# Side-chain swaps in a minibinder against Haliea phosphoglycerate mutase

The target is phosphoglycerate mutase from Haliea sp.

Target sequence: MKVLHLMRHADASHPAPGTSDRNRELGPRGRREAREAGGRLMEWLDPLPVSCSAALRTRQTLAELCTAWPALAAEPHAIEEGLYTFSASDLITWLASRPDDRDKLFLLGHNPGLTDLVNHLVPDAGLSHLPTAGYVQLHLAIDTWAALAKARGKVALGLFPESR

Starting binder: MKYSEFSKEELREAFEELVEEAEKGGLNLSPKYREKLKEIEENIDEYLEDEDKKKELADFLEQILG

Computed backbone of the complex, before any changes:
Amino acid sequence: MKVLHLMRHADASHPAPGTSDRNRELGPRGRREAREAGGRLMEWLDPLPVSCSAALRTRQTLAELCTAWPALAAEPHAIEEGLYTFSASDLITWLASRPDDRDKLFLLGHNPGLTDLVNHLVPDAGLSHLPTAGYVQLHLAIDTWAALAKARGKVALGLFPESR
Amino acid sequence: MKYSEFSKEELREAFEELVEEAEKGGLNLSPKYREKLKEIEENIDEYLEDEDKKKELADFLEQILG
Repeated sequence: MKVLHLMRHADASHPAPGTSDRNRELGPRGRREAREAGGRLMEWLDPLPVSCSAALRTRQTLAELCTAWPALAAEPHAIEEGLYTFSASDLITWLASRPDDRDKLFLLGHNPGLTDLVNHLVPDAGLSHLPTAGYVQLHLAIDTWAALAKARGKVALGLFPESR
Repeated sequence: MKYSEFSKEELREAFEELVEEAEKGGLNLSPKYREKLKEIEENIDEYLEDEDKKKELADFLEQILG
């Protein structure tokens, strides 16, 4: 069995001339949201390595998680260019090449790719969209990450911010 | 960002920046979202003036940009 942890970055500033999408930052609401999410995750999870999109807003979300959850900060997190994508098919391709001795992966990334990925793997989840700083845990009946594209699983846990 | 709280001009600006990023190929959006961008772009004045369409635009931006 493989376990996939999926989280969307927290609320970010809107696009503006002169700032690329890659460099959009969390706003004040997003920073609070991410810190609150770190506290929720700490109540349910043991700390584990996060594979984080290279975008600034995802890296800032991870930093806020670690502030709220100090034990997470000690894990060997990785910044991944391949996770800076809005596409579920790109996420599937990235995941399919992961080492099979890693039975748990945590991705911190972007919609709509994350929402589409959840609904692909769990068609009956009924997820309209993963909110900012939203988290889901998927249990997948596979022995290899290469089998992910045709896998089906279940949502084992969902942790969402209050009415945002 | 609560795009539902944006003025028409703010929504237009956010959308135009999203289109520019997508045209540069930097976002890797799937075809269904690229088709939606094109539809909104071709009908942007309707999306900004009609309240239901404006909500749809705001929801779309919220889903993608957060």

All structures and binding outcomes here are computational predictions, and none has been measured.

## 1. E21->R and Q63->H

In the starting binder, the first parent, E21 in helix 1 hydrogen-bonds to the backbone of target D21. Q63 in helix 3 touches target P112 and makes a backbone bond to target R8.

The pair is predicted to be harmful and is dropped. Arginine bonds to target A16 and T19, while histidine adds bonds to target N111 and H129. Binder F6, E13 and E17 lose packing along target H14 to P17, which may outweigh those gains.

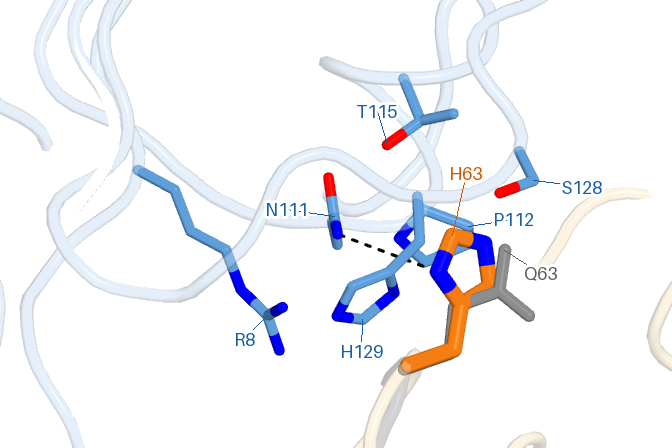
Q63->H near target R8, N111, P112 and H129, with the old side chain gray, the new one orange and target residues blue. These views use one predicted model apiece and draw its polar contacts as dashes; some don't hold up in repeat predictions, and the text doesn't count them.

## 2. A14->K and K32->S

Binder A14 in helix 1 rests against target P15, and K32 in helix 2 forms a salt bridge with target D116.

This variant underperforms badly in silico and is discarded. No reliable binding pose emerges. Lysine may crowd the proline, and serine is probably too short to reach the aspartate.

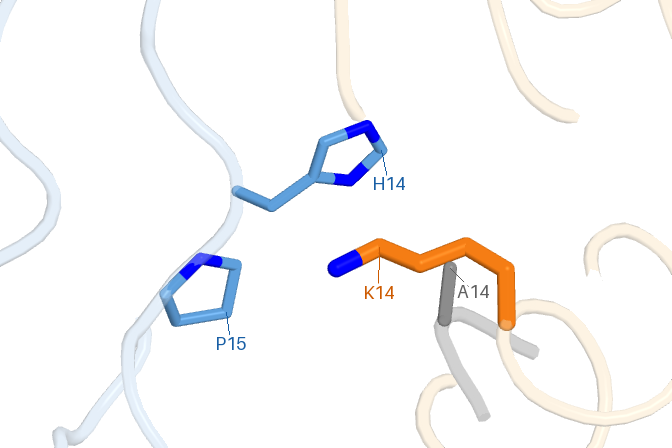
A14->K beside target H14 and P15.

## 3. M1->H and L27->I

Binder M1 lies against target S13 and H14, its backbone bonded to target D11. Loop residue L27 contacts target D21 and F86, sharing a backbone bond with the latter.

The swaps are predicted to be helpful, and both enter the parent. Histidine only grazes target H129, while isoleucine keeps the packing without the backbone bond. The benefit may come from neighbors: binder K2 gains a salt bridge to target D11 and a bond to the backbone of target A12, and G26 gains a backbone bond to target Y84.

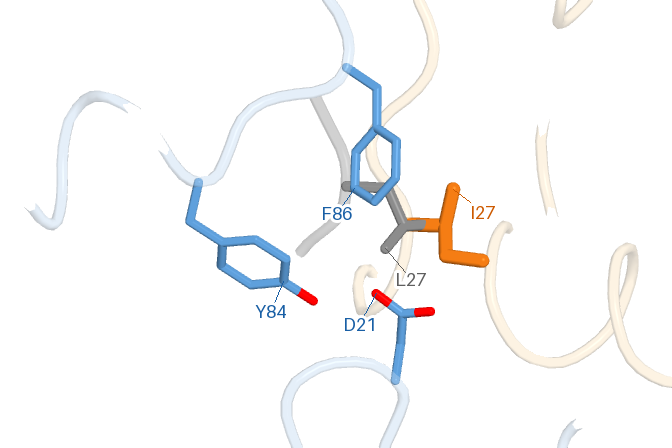
L27->I among target D21, Y84 and F86.

## 4. Y33->W and Q63->M

Binder Y33 in helix 2 touches target P112 and hydrogen-bonds to target D116. Q63 contacts target R8, N111 and P112.

The variant outperforms the parent in silico and replaces it. Tryptophan preserves the proline contact and the hydrogen bond, methionine adds target H129, and binder L29 settles against target P112. Better nonpolar coverage of this proline is a plausible reason, though neither swap is tested alone.

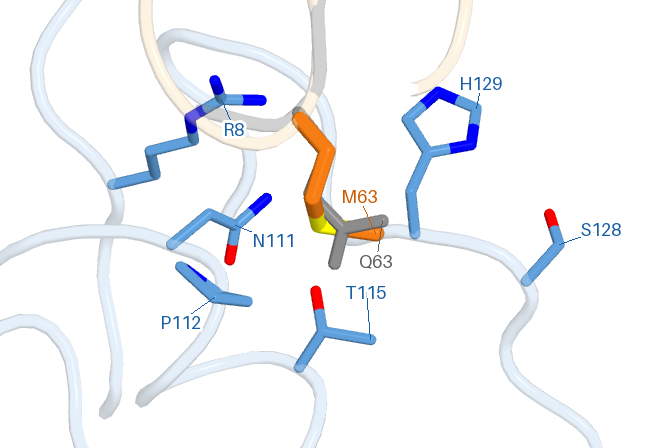
Q63->M with target R8, N111, P112 and H129.

## 5. G26->S and E62->Q

Binder loop residue G26 bonds through its backbone to target Y84. E62 in helix 3 does likewise to target R8, but sits near the like charge of target D11.

Together the swaps are predicted to be harmful, so the parent stays. Glutamine removes the repulsion, yet serine loses the Y84 bond, and binder H1 takes over from K2 at target D11 and A12. Losing the loop bond and K2's salt bridge may cost more than the charge relief returns.

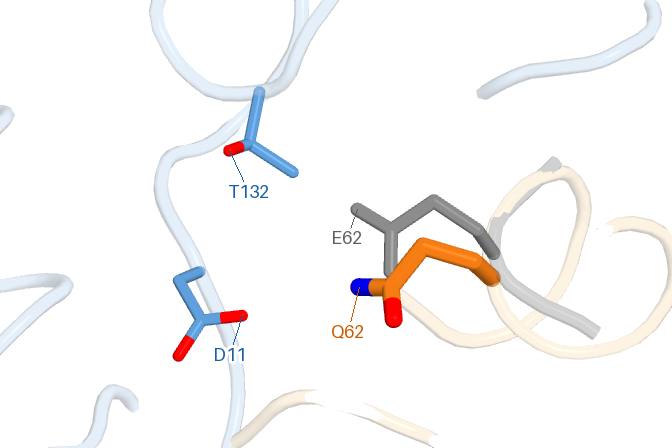
E62->Q near target D11 and T132.

## 6. E17->G and E62->D

Binder E17 in helix 1 lies across target P15 and P17, while E62 bonds to target R8 and sits near target D11.

This step is predicted to be harmless, but with no gain it is not kept. Glycine makes no lasting contact, and aspartate retains the backbone bond without the close like charge. E17's packing appears dispensable, unless the two effects cancel.

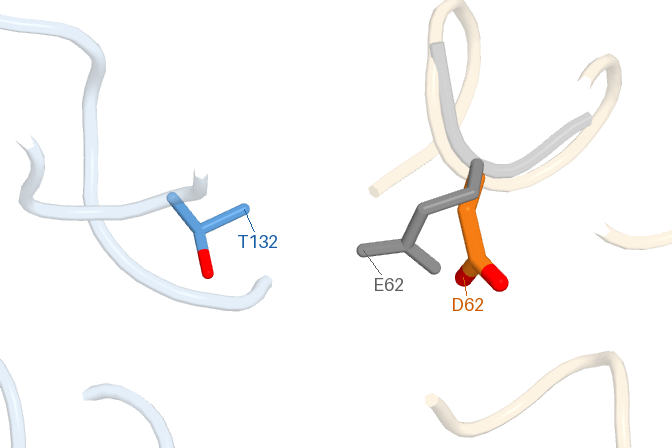
E62->D beside target T132.

## 7. K2->N and W33->L

Near the binder's N-terminus, K2 engages target D11 and A12. W33 spans target P112 and D116.

The result is predicted to be very harmful and is rejected. The binder has no dependable placement. Asparagine cannot form a salt bridge and leucine's side chain cannot hydrogen-bond, so two separate anchors probably weaken at once.

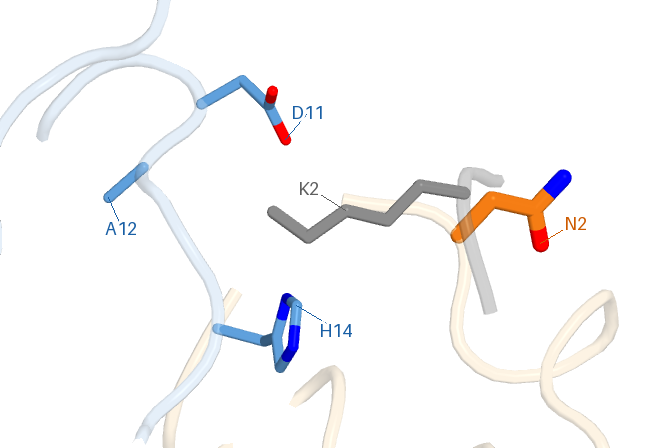
K2->N near target D11, A12 and H14.

## 8. K32->H and I64->L

Binder K32 pairs with target D116. I64 in helix 3 only brushes target R8, R24, F86, N111 and P112.

The variant underperforms in silico and is set aside. Leucine meets target P112, but histidine, shorter than lysine and mostly neutral, finds no stable partner. Losing the D116 interaction may matter, as may the loss of binder G26's bond to target Y84.

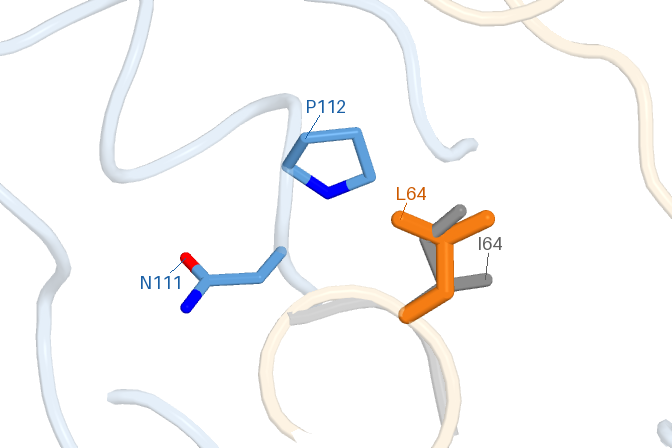
I64->L next to target N111 and P112.

## 9. I27->L and L65->K

Binder I27 sits against target D21 and F86. L65 in helix 3 contacts target P15 and R24, bonding to the arginine through its backbone.

A large predicted loss leaves the parent unchanged. No trustworthy complex is obtained. The starting binder accommodates L27, so suspicion falls on lysine, which would put a positive charge beside target R24.

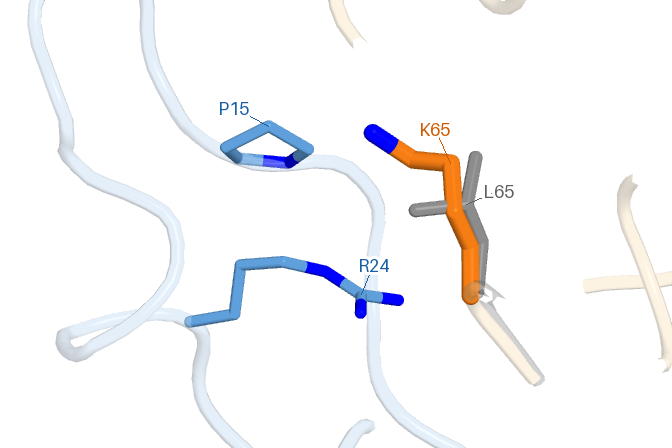
L65->K with target P15 and R24.

## 10. K2->D and M63->Q

Binder K2 bonds to target D11 and A12, while M63 contacts target R8, N111, P112 and H129.

These swaps are predicted to be harmful and go no further. Aspartate carries the wrong charge for target D11 and merely skims target R29. Glutamine keeps target R8 and H129 but leaves N111 and P112. Either loss could contribute.

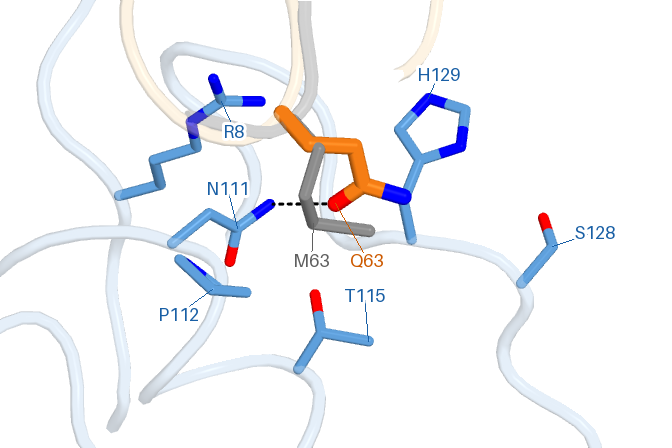
M63->Q among target R8, N111, P112 and H129.

## 11. E17->I and I64->Y

Binder E17 covers target P15 and P17, whereas I64 makes only glancing contacts around target F86 and P112.

The pair underperforms by a wide margin in silico and is dropped. Isoleucine keeps both prolines, and tyrosine presses on target F86 and P112. Its bulk may displace the binder's loop, since G26, I27 and L29 lose contact with target Y84, D21 and P112, respectively.

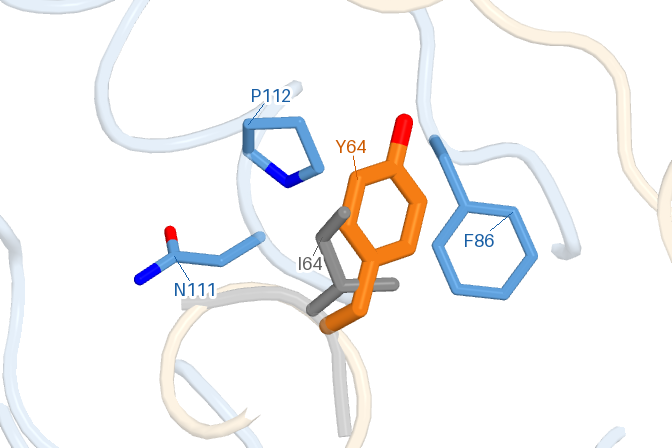
I64->Y near target F86, N111 and P112.

## 12. E17->D and K32->Q

Binder E17 leans on target P15 and P17, and K32 is salt-bridged to target D116.

The change is predicted to be harmless, though no better, and the parent stands. Aspartate bonds to target H14, and glutamine hydrogen-bonds to target D116. A neutral donor that reaches D116 may therefore stand in for lysine.

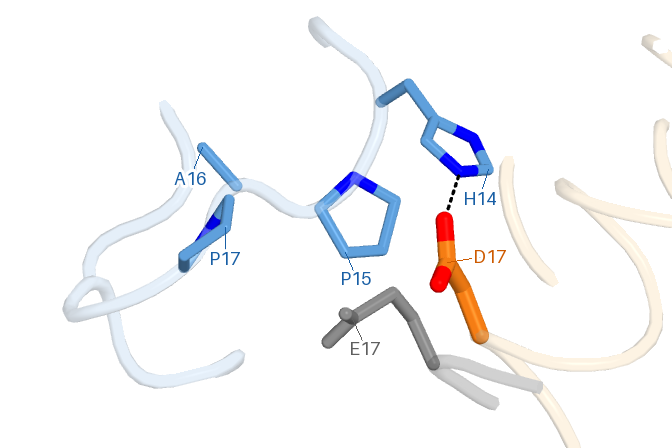
E17->D alongside target H14, P15, A16 and P17.

## 13. F6->L and E21->S

Binder F6, in the N-terminal loop, touches target H14. E21 lies against target S20 and D21.

The variant performs on a par with the parent in silico and is not adopted. Neither new residue holds a contact, while binder E62 gains a salt bridge to target R8. The original contacts seem peripheral, although the new bridge could mask their loss.

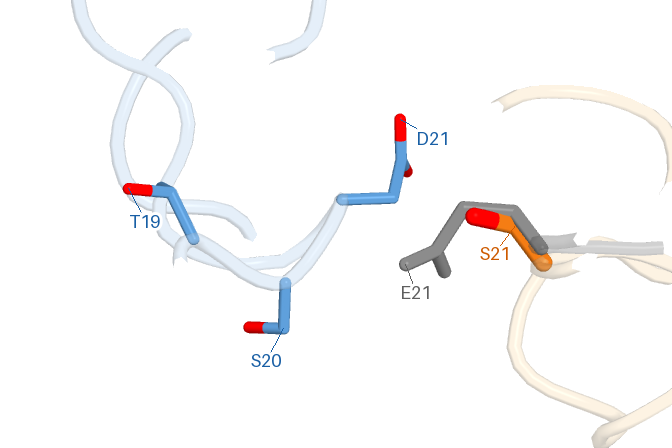
E21->S near target T19, S20 and D21.

## 14. I27->Q and L29->M

These binder loop residues offer nonpolar surface, I27 to target D21 and F86, and L29 to target P112.

Swapping both is predicted to be strongly harmful, and neither is retained. Glutamine barely reaches target T85 and F86, methionine shifts from the proline to F86, and binder G26 loses target Y84. The loop probably depends on the shape and nonpolar character of its branched side chains.

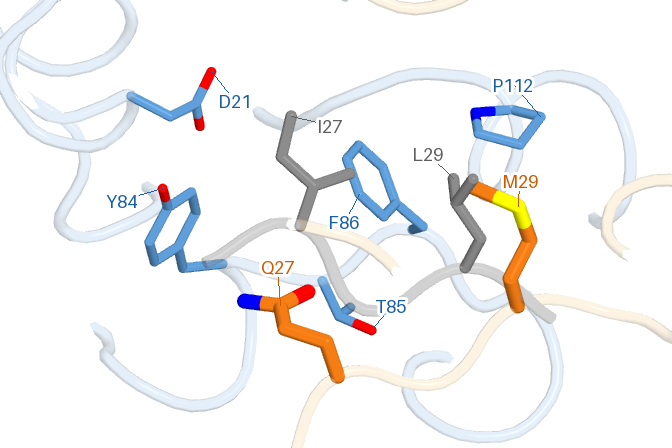
I27->Q and L29->M with target D21, Y84, F86 and P112.

## 15. G26->Y and M63->Q

Binder G26 makes its backbone bond to target Y84, and M63 reaches target R8, N111, P112 and H129.

This combination underperforms sharply in silico and is discarded. Tyrosine only brushes Y84, and glutamine again gives up N111 and P112. Glycine may permit a loop conformation that is difficult for residues with side chains.

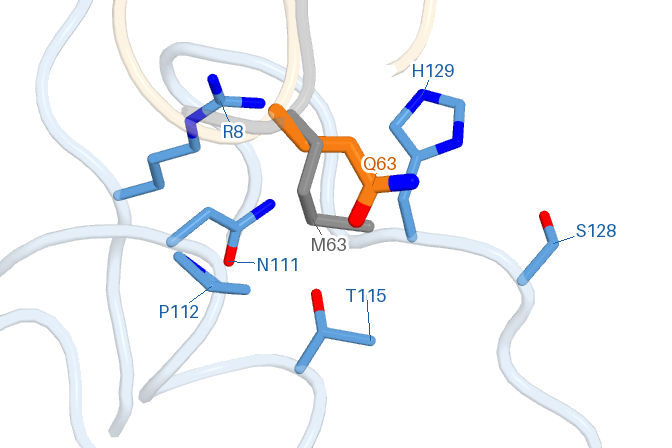
M63->Q beside target R8, N111, P112 and H129.

## 16. L29->Q and M63->S

Binder L29 and M63 both rest on target P112, and M63 also touches target R8, N111 and H129.

The swaps are predicted to be very harmful, so the parent remains. The modelled binding position is unreliable. Introducing two polar side chains, one much shorter than before, likely strips nonpolar cover from the proline.

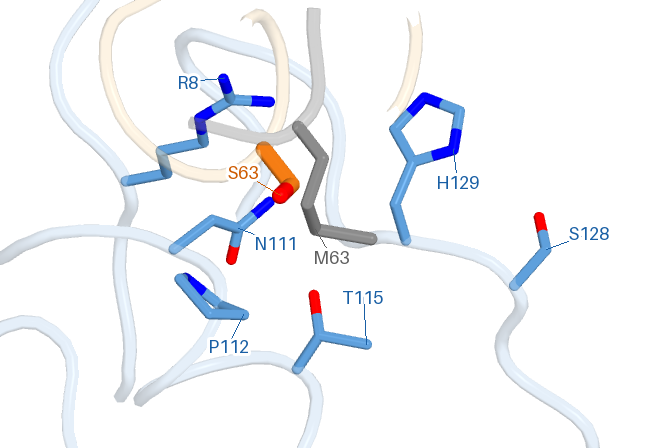
M63->S near target N111, P112 and H129.

## 17. E21->D and N28->D

Binder E21 meets target S20 and D21, while loop residue N28 lightly touches target F86, S87 and D90.

The variant underperforms in silico and is not carried forward. The aspartate at position 21 has no steady partner, and the one at 28 just grazes target F86. Since serine at 21 is tolerated, repulsion between binder D28 and target D90 is a possible cause. Binder G26 also loses target Y84.

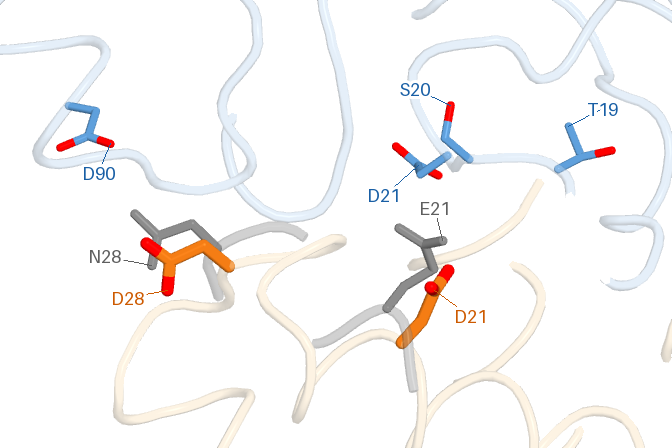
E21->D and N28->D with target T19, S20, D21 and D90.

## 18. E21->K and I27->Q

Binder E21 and I27 both adjoin target D21, with E21 also on target S20 and I27 on target F86.

The pair is predicted to be severely harmful and is rejected. Despite its complementary charge, lysine forms no salt bridge with target D21. Glutamine keeps only F86, and binder G26 loses target Y84. As in step 14, a polar residue at 27 may unsettle the loop.

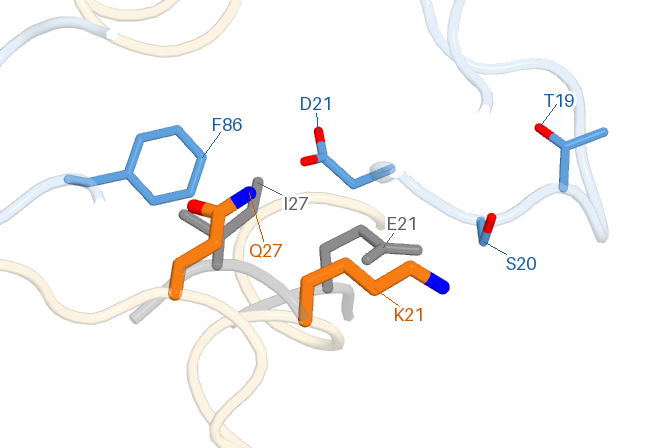
E21->K and I27->Q near target T19, S20, D21 and F86.

## 19. G26->Q and M63->Y

Binder G26 is bonded to target Y84, and M63 sits among target R8, N111, P112 and H129.

The variant underperforms greatly in silico, and the parent is kept. Tyrosine preserves methionine's contacts and adds target T115. However, glutamine loses the Y84 bond, and binder K2 releases target D11 and A12. Those polar anchors may be worth more than the extra packing.

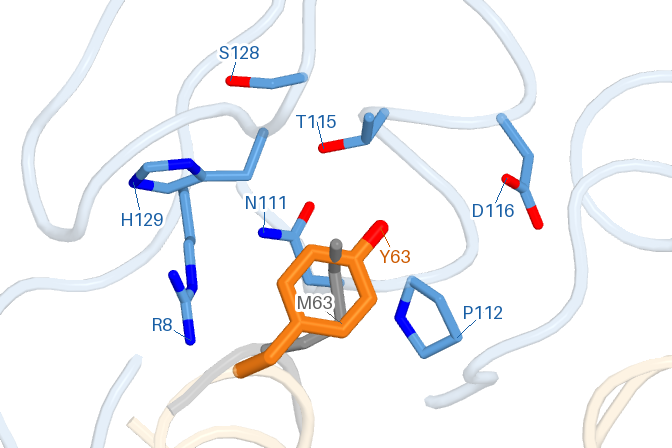
M63->Y with target N111, P112, T115 and H129.

## The resulting design and the target's preferences

The best design comes from step 4 and carries M1->H, L27->I, Y33->W and Q63->M. It far outperforms the starting binder in silico, with a confidently predicted interface.

Final binder: HKYSEFSKEELREAFEELVEEAEKGGINLSPKWREKLKEIEENIDEYLEDEDKKKELADFLEMILG

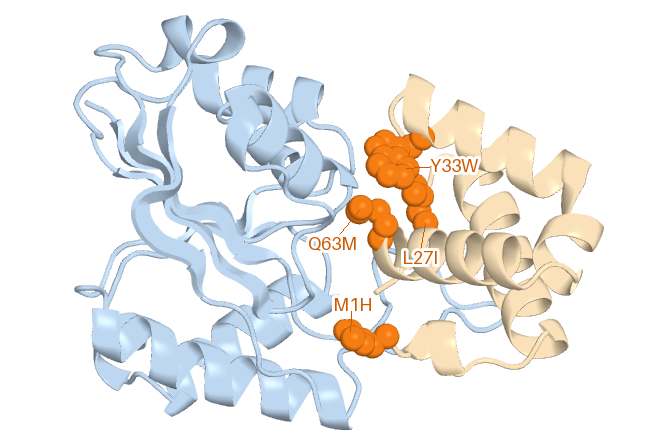
The whole final complex, with the target pale blue, the binder pale orange and side chains that differ from the start as orange spheres.

Because the swaps come in pairs, preferences at single positions remain inferences. The predictions favor nonpolar packing around target F86 and P112, supplied by binder I27, L29, W33 and M63. They also favor glycine at binder position 26 for the bond to target Y84, lysine at 2 for target D11, and donors at 32 and 33 that reach target D116. Binder helix 3 and the C-terminus add backbone bonds to target R8, R24 and A12, with L65 against target P15. Binder positions 6, 17, 21 and 62 tolerate some smaller residues.

The predictions argue against replacing binder G26, placing polar side chains at 27, 29 or 63, or adding aromatic bulk at 64. They also disfavor acidic residues at binder positions 2 and 28, and basic ones at 14, 21 and 65. Above all, they favor keeping the existing anchors intact over adding contacts at their expense.